User: The target is an ArpU family transcriptional regulator.

Target sequence: MSTQDNLMIELENYKEVRPSDLNMRKTVKNVELLITAYKQEAIKAGVRAAPKVTASYSIVPPTYGNDFHSTTESAALDNIEKFEKMEYFVKKINQGLERIECVLDPERRERRKVIFVDKFIIGSNKTRIMEKLMIEHTTYHMELNMAVTDFACELGIEQRVTT

Starting binder: MSKEFRKKASIVLQQIVKVIENGFSEENEKALFKLIRELLNPEEQWLMVRFFLHIKRRIYRALYGQ

Predicted complex (target, then binder):
């Protein structure tokens, strides 16, 4: 069986996930829980809870290296473990952000990422985001729902509608 | 899948195989996306580009262990 024949079979079975296939309310809640988990691990690691999300996360250096007594070594090891947990969530969030796409429209793809990051990571309200991007309510929700679908499906945190 | 879409998909998949064999370079992917845009309607374009990206991710995970 040729490579092309195998790809045709795979294409026939390929199911594109659309926002209408998801329980969007529960899916958004799962996204919010992931971001909350990151923020909690950032606080535990001694960094500010205000996340900065780019193509690669900037990590605020831990402060544990300023103390030289023996309890400092134990505290430093604790902070290394907490920092590793924070880095796990950074990796997951970045994996999801890279999955956000818009077919053959790189400008709209970037807009979807901006909407997602501003809403979930920065915490901007809808009105401010719409003004920043000069978009209307319907466009905002359409682009957000597409971004959430791609992000959540990549990370396996989507909630499908019940059959 | 409609009979007409299956014919068009076969042509696009042949090009995807060439991209896989020759490499995921900007030049090769640009030619593929041009074919997709010219041959397919917008819904078919959307499906086929997402399918190609799915295949590309799978191959990169197999090659680079991501």
């Amino acid at each position: 069986m040729s490579t092309q024949d195998n790809l045709m079979i795979e294409l026939e079975n390929y199911k594109e996930v659309r926002p209408s296939d998801l329980n969007m309310r529960k899916t958004v809640k799962n996204v919010e829980l992931l971001i909350t988990a990151y923020k909690q691990e950032a606080i535990k690691a001694g960094v500010r809870a205000a996340p900065k999300v780019t193509a690669s996360y900037s990590i605020v250096p831990p402060t544990y290296g300023n103390d030289f007594h023996s309890t400092t070594e134990s505290a430093a090891l604790d902070n290394i473990e907490k920092f590793e947990k924070m880095e796990y969530f950074v990796k997951k969030i970045n994996q999801g952000l890279e999955r956000i796409e818009c077919v053959l429209d790189p400008e709209r793809r970037e807009r979807r990422k901006v909407i997602f990051v501003d809403k979930f990571i920065i915490g901007s309200n809808k009105t401010r985001i719409m003004e920043k991007l000069m978009i209307e309510h319907t466009t905002y929700h359409m682009e957000l729902n597409m971004a959430v679908t791609d992000f959540a499906c990549e990370l396996g945190i989507e909630q499908r509608v019940t059959t | 899948m409609s009979k007409e879409f299956r014919k068009k998909a076969s042509i696009v998949l042949q090009q995807i195989v060439k991209v896989i064999e020759n490499g995921f370079s900007e030049e090769n992917e640009k030619a593929l996306f041009k074919l997709i845009r010219e041959l397919l309607n917008p819904e078919e374009q959307w499906l086929m580009v997402r399918f190609f990206l799915h295949i590309k991710r799978r191959i990169y995970r197999a090659l680079y262990g991501q």

Reply: All structures and binding changes discussed here are computed predictions, not measurements.

User: What does mutating the binder's Glu44 to Gln do to affinity?

Reply: It leaves predicted affinity about the same. Neither side chain at this helix 3 position makes a lasting target contact, which probably makes the charge dispensable. The starting design remains the incumbent.

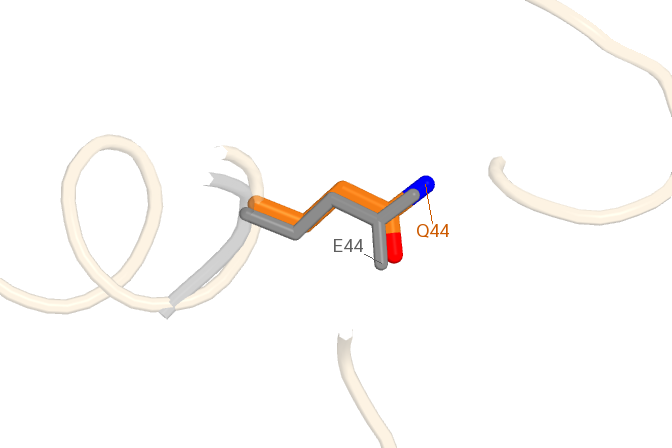
Glu44 to Gln, with no target residue near enough to draw; close-ups show old side chains gray, new ones orange and target residues blue. The close-ups each come from a single predicted structure, whose polar contacts are dashed; some don't hold up in repeat predictions, and the text doesn't count them.

User: Do Ser10 to Lys, Leu47 to Phe and Val49 to Ser compromise binding relative to the incumbent?

Reply: No, they bring a large predicted improvement, and this variant becomes the incumbent. In helix 1, Lys10 keeps a backbone hydrogen bond to target Gln4, gives up serine's other bond to it, and reaches target Met8. In helix 3, Leu47 touched only target Tyr14, whereas the broader Phe47 also covers Leu11 and Glu16. Ser49, like valine, sits against target Val103 and Leu104, and binder Ile36 now joins it at Leu104. No single mutation can take the credit.

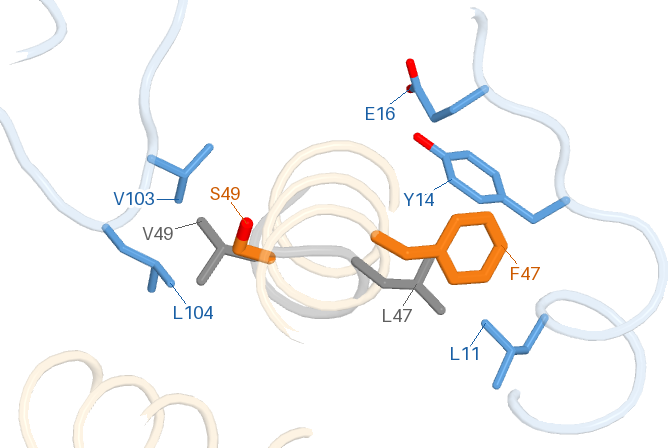
Leu47 to Phe and Val49 to Ser, with target Leu11, Tyr14, Glu16, Val103 and Leu104.

User: Tell me if Lys10 to Ser, Trp46 to Tyr and Phe47 to Leu compromise binding.

Reply: No, predicted binding is intact, and the incumbent stays. The two reversions surrender the added contacts with target Met8, Leu11 and Glu16. Tyr46 loses target Val17 but still lies against Glu16, Arg18 and Met146. This hints that the retained Ser49 matters to the earlier gain, though it isn't isolated.

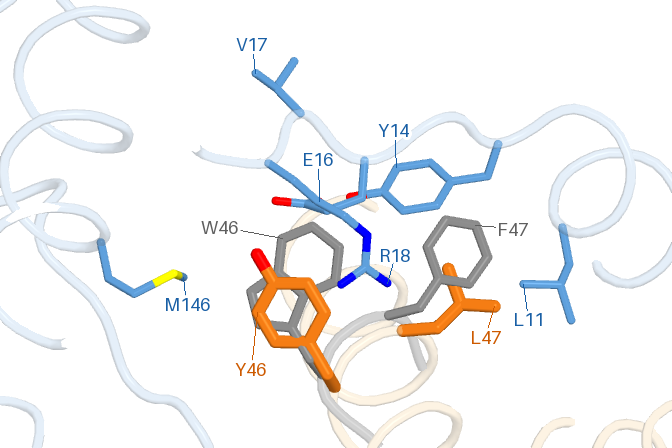
Trp46 to Tyr and Phe47 to Leu, with target Leu11, Tyr14, Glu16, Val17, Arg18 and Met146.

User: Do Gln14 to Arg, Glu43 to Gly and Phe51 to Leu do anything to binding?

Reply: Yes, they greatly weaken predicted binding, leaving no reliable pose. In the incumbent, Gln14 touches target Gln4, Glu43 forms a salt bridge with target Arg18, and Phe51 nestles among target Glu10, Leu11 and Tyr14. Losing the bridge or the ring could each be costly.

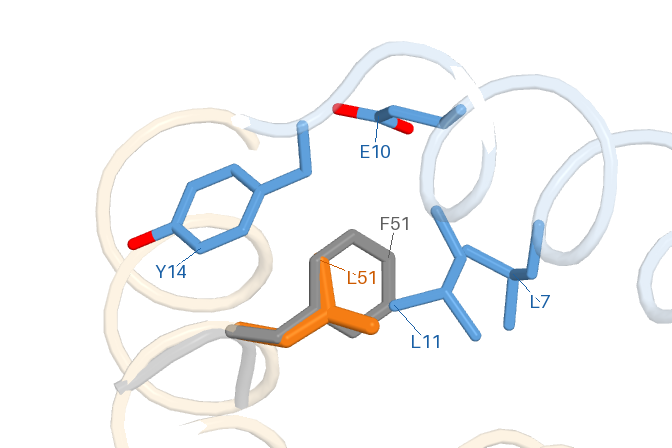
Phe51 to Leu, overlaid on the incumbent's pose, with target Leu7, Glu10, Leu11 and Tyr14.

User: In the model, do Gln45 to Glu, Met48 to Ser and Arg50 to Val tighten or loosen the complex?

Reply: They loosen the modelled complex sharply, and its arrangement becomes uncertain. Gln45 only grazes target Leu104, while Met48 rests on target Leu11. Arg50 pairs with target Glu16 and Asp150 and makes a backbone hydrogen bond with Tyr14. Valine cannot form those salt bridges, making it a likely but unproven culprit.

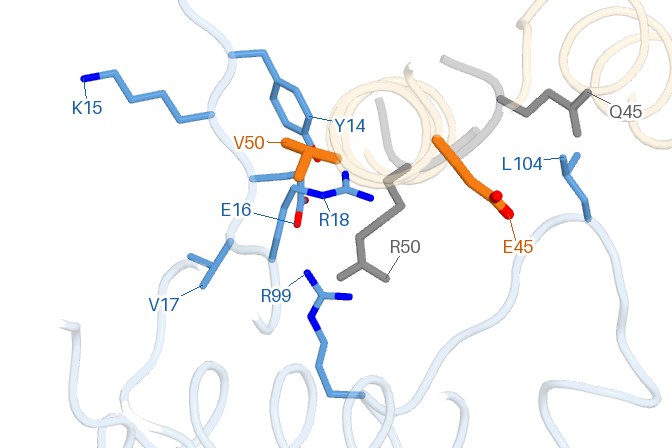
Arg50 to Val and Gln45 to Glu, overlaid on the incumbent's pose, with target residues including Tyr14, Glu16 and Leu104.

User: What does Ala9 to Gln do to affinity?

Reply: It greatly reduces predicted affinity, and no dependable pose emerges. Ala9, in helix 1, just brushes target Met8 and Leu11. A longer, polar side chain may simply not fit beside these hydrophobic residues.

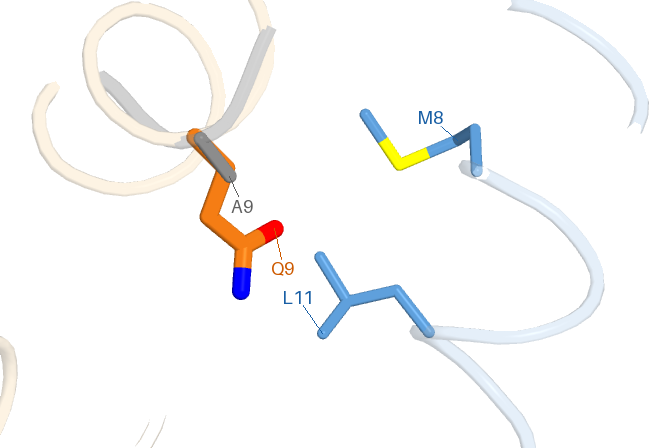
Ala9 to Gln, overlaid on the incumbent's pose, with target Met8 and Leu11.

User: Do Trp46 to Tyr, Tyr60 to Leu and Ala62 to Glu compromise binding?

Reply: No, the variant is predicted to match the incumbent, which stays. Tyr46 again drops target Val17 and keeps Glu16, Arg18 and Met146, this time hydrogen-bonding to Glu16. Either aromatic seems adequate. Positions 60 and 62 have no persistent target contact before or after.

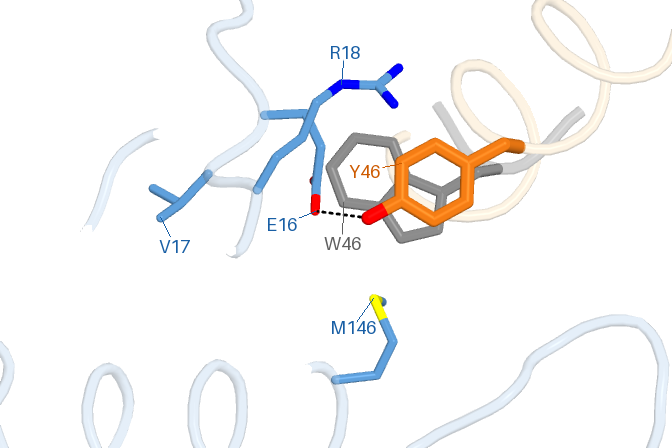
Trp46 to Tyr, with target Glu16, Val17, Arg18 and Met146.

User: Tell me if Phe33 to Leu compromises binding.

Reply: No, predicted binding holds level, so Phe33 stays. From helix 2, its ring leans on target Val103 and Leu104, which leucine only skims. Binder Ile36 loses Leu104 while Arg37 settles against it, perhaps compensating.

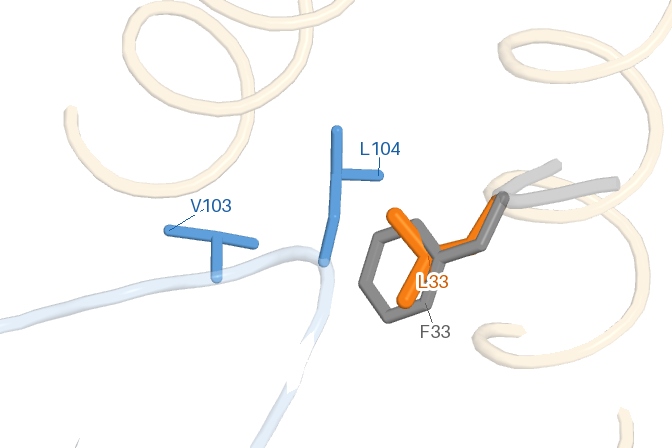
Phe33 to Leu, with target Val103 and Leu104.

User: Do Glu43 to Leu, Ser49 to Asp and Arg58 to Gln do anything to binding?

Reply: Yes, predicted binding is far weaker, with no trustworthy pose. The variant removes Glu43's salt bridge to target Arg18 and Arg58's to target Glu10. It also puts a charge where Ser49 meets the nonpolar target Val103 and Leu104. Any of these could contribute.

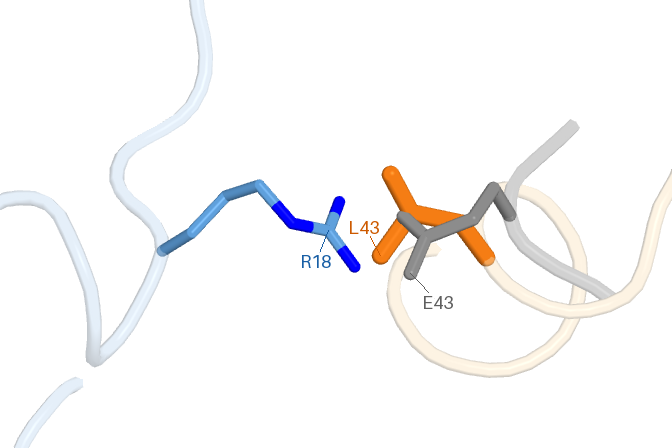
Glu43 to Leu, overlaid on the incumbent's pose, with target Arg18.

User: Does Arg57 to Glu tighten or loosen the modelled complex?

Reply: It loosens it considerably. Arg57 lies against target Arg99 despite their shared charge, yet Glu57 finds no stable partner. Binder Leu53 also loses target Glu101, and the Glu43 bridge to target Arg18 breaks. Arginine's long side chain may supply useful packing, or nearby Glu101 may repel an acid.

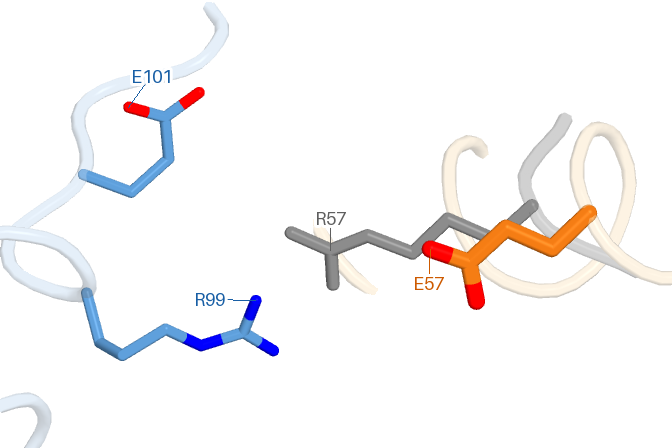
Arg57 to Glu, with target Arg99 and Glu101.

User: What do Arg6 to Gly, Arg37 to Met and His54 to Phe do to affinity?

Reply: They cut predicted affinity steeply, and the binder can't be placed with confidence. Arg6 pairs with target Glu12, Arg37 hydrogen-bonds to the backbone of target Leu104, and His54 bonds to target Glu10 while touching Tyr14. The new side chains can't supply these polar links, which plausibly explains the loss.

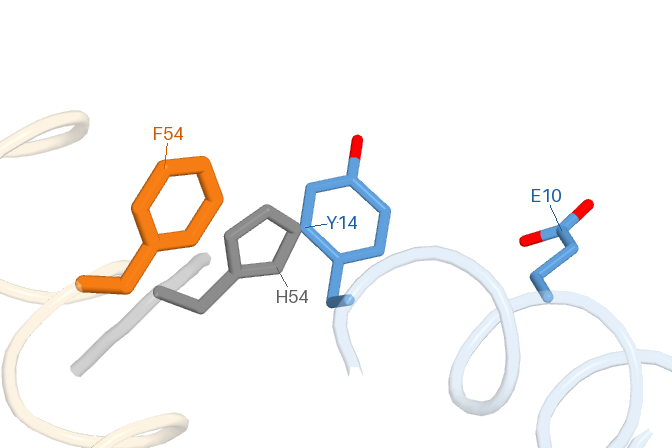
His54 to Phe, with target Glu10 and Tyr14.

User: Does Gln14 to Asn compromise binding?

Reply: No, it is a predicted improvement and becomes the incumbent. Gln14 rests against target Gln4 from helix 1, whereas the shorter asparagine hardly reaches it. No contact is gained, so the contacts don't explain the benefit.

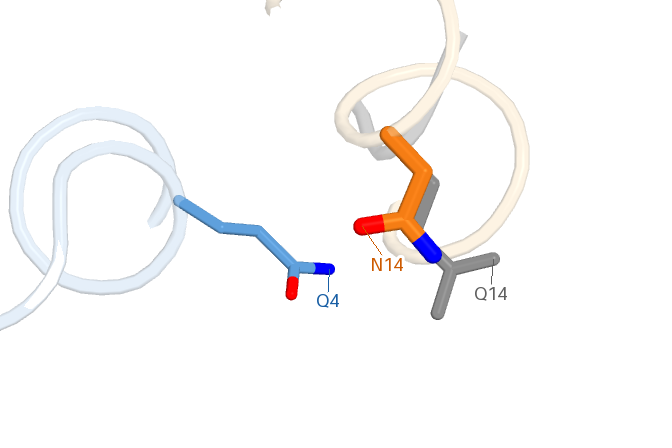
Gln14 to Asn, with target Gln4.

User: Tell me if Leu13 to Phe, Arg37 to Leu and Ser49 to Ala compromise binding.

Reply: Yes, predicted binding is badly compromised. Phe13 adds target Gln4 and Leu11 to leucine's partners, Leu7 and Met8. Leu37 touches target Leu104 but lacks arginine's hydrogen bond. Ala49 keeps target Val103 and loses Leu104, as does binder Ile36. A poorer hold on Leu104 or crowding by Phe13 could be responsible.

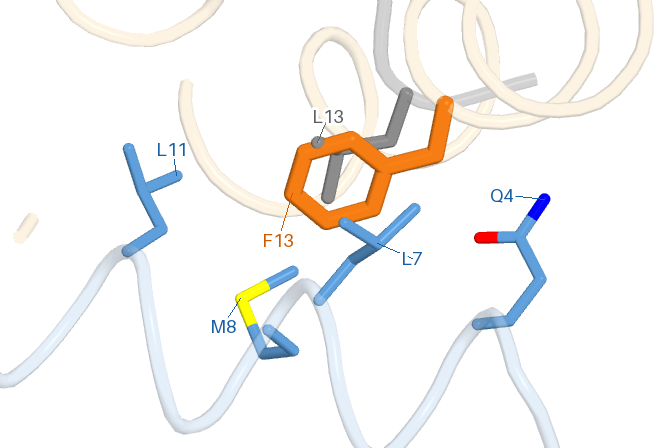
Leu13 to Phe, with target Gln4, Leu7, Met8 and Leu11.

User: Does Lys10 to Gln do anything to binding?

Reply: Not really; it is predicted to be neutral, and Lys10 stays. Glutamine preserves both the backbone hydrogen bond to target Gln4 and the contact with Met8, so the positive charge appears unnecessary.

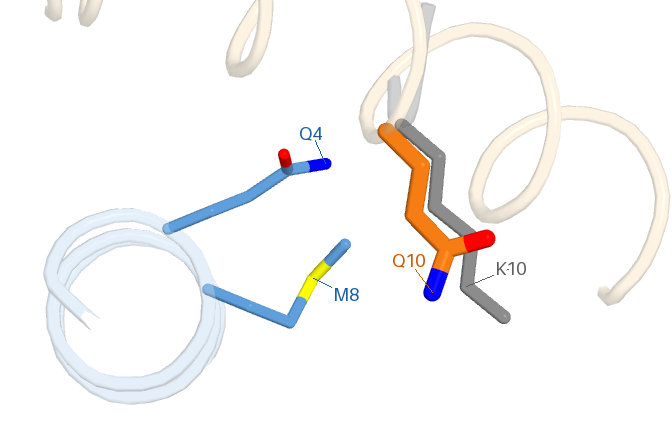
Lys10 to Gln, with target Gln4 and Met8.

User: Does Phe47 to Leu alone tighten or loosen the complex?

Reply: Neither; modelled binding is about unchanged, and Phe47 stays. Leucine keeps target Tyr14 while giving up Leu11 and Glu16, suggesting that the ring's wider reach adds little.

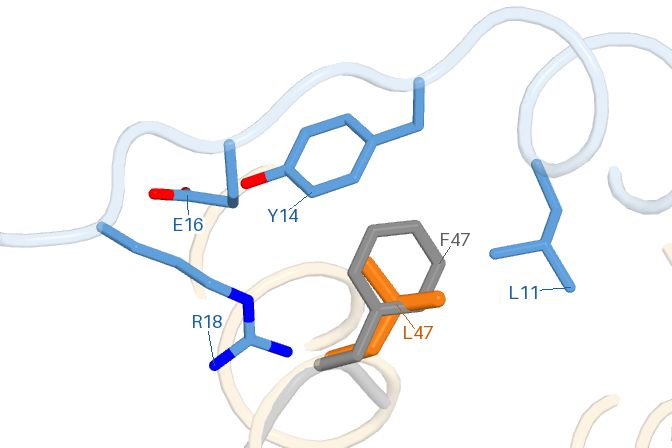
Phe47 to Leu, with target Leu11, Tyr14, Glu16 and Arg18.

User: What do Leu13 to Phe, Phe33 to Leu and Met48 to Phe do to affinity?

Reply: They reduce predicted affinity substantially. Phe13 again spreads onto target Gln4 and Leu11, and Leu33 keeps target Val103 and Leu104, but Phe48 loses methionine's contact with Leu11. Binder Met1 and Arg6 also let go of target Glu12. Since Leu33 alone was tolerated earlier, the new rings are the likelier cause, perhaps by shifting helix 1.

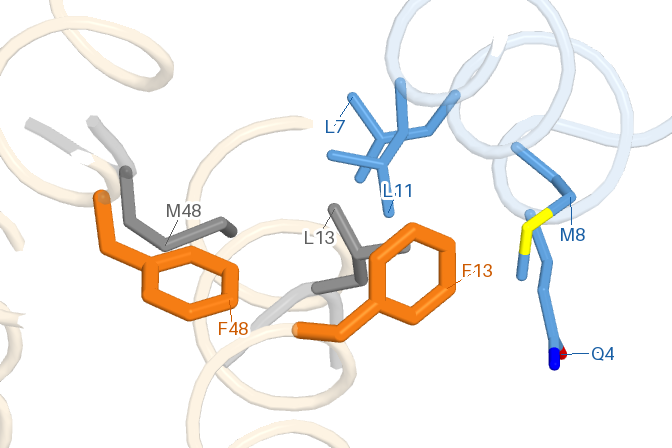
Leu13 to Phe and Met48 to Phe, with target Gln4, Leu7, Met8 and Leu11.

User: Does Phe33 to Trp compromise binding?

Reply: Yes, severely, by prediction. Tryptophan still contacts target Val103 and Leu104, but binder Ile36, Arg37 and Ser49 all lose their links to Leu104. The larger ring seems to crowd out its neighbours where phenylalanine and leucine both fit.

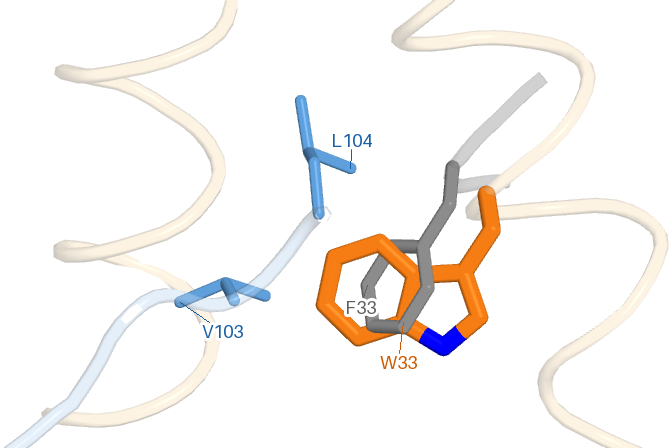
Phe33 to Trp, with target Val103 and Leu104.

User: Tell me if Leu13 to Ile, Phe33 to Tyr and Phe51 to Arg compromise binding.

Reply: Yes, predicted binding falls drastically, with no credible pose. The variant changes the branching beside target Leu7 and Met8, adds a hydroxyl near target Val103 and Leu104, and puts a charge where Phe51 covers target Glu10, Leu11 and Tyr14. Disrupted hydrophobic packing is a reasonable guess, but the effects can't be separated.

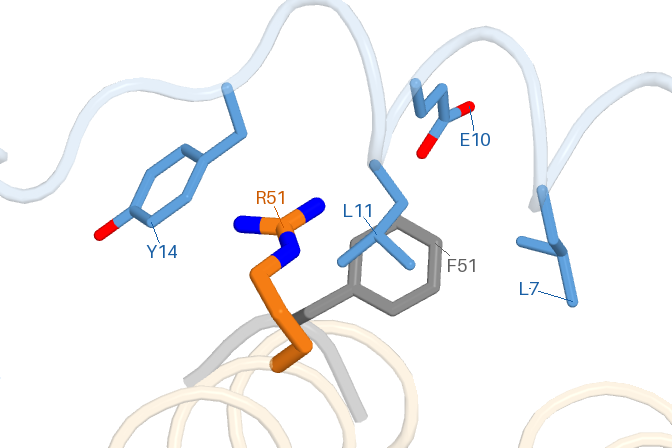
Phe51 to Arg, with target Leu7, Glu10, Leu11 and Tyr14.

User: Which design is best overall, and what does this target want?

Reply: The best carries Ser10 to Lys, Gln14 to Asn, Leu47 to Phe and Val49 to Ser. It is predicted to bind far better than the start, with a confidently modelled interface.

Final binder: MSKEFRKKAKIVLNQIVKVIENGFSEENEKALFKLIRELLNPEEQWFMSRFFLHIKRRIYRALYGQ

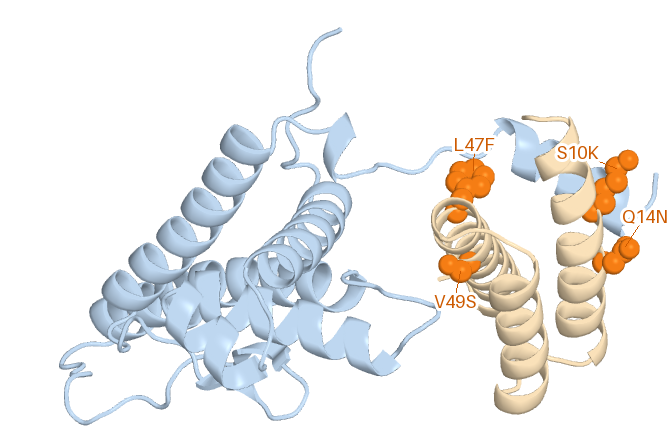
The final complex, with the target pale blue, the binder pale orange and mutated side chains as orange spheres.

The predictions favor hydrophobic cover for target Leu7, Met8, Leu11 and Tyr14, supplied by binder Leu13, Met48, Phe51 and Phe or Leu at 47. Position 46 suits Trp or Tyr. Around target Val103 and Leu104, they favor Phe or Leu at 33, with Ile36, Ser49 and a hydrogen-bonding Arg37.

They also favor keeping the polar partners: binder Arg6 for target Glu12, Glu43 for Arg18, Arg50 for Glu16 and Asp150, and His54 and Arg58 for Glu10. Evidence for these, and for positions 13, 37, 48, 49 and 51, comes only from combined mutations.

Single mutations argue for keeping Ala9 and Arg57 and shortening position 14 to Asn, while positions 10 and 44 are forgiving. The clearest things to avoid are Gln at 9, Trp at 33 and Glu at 57.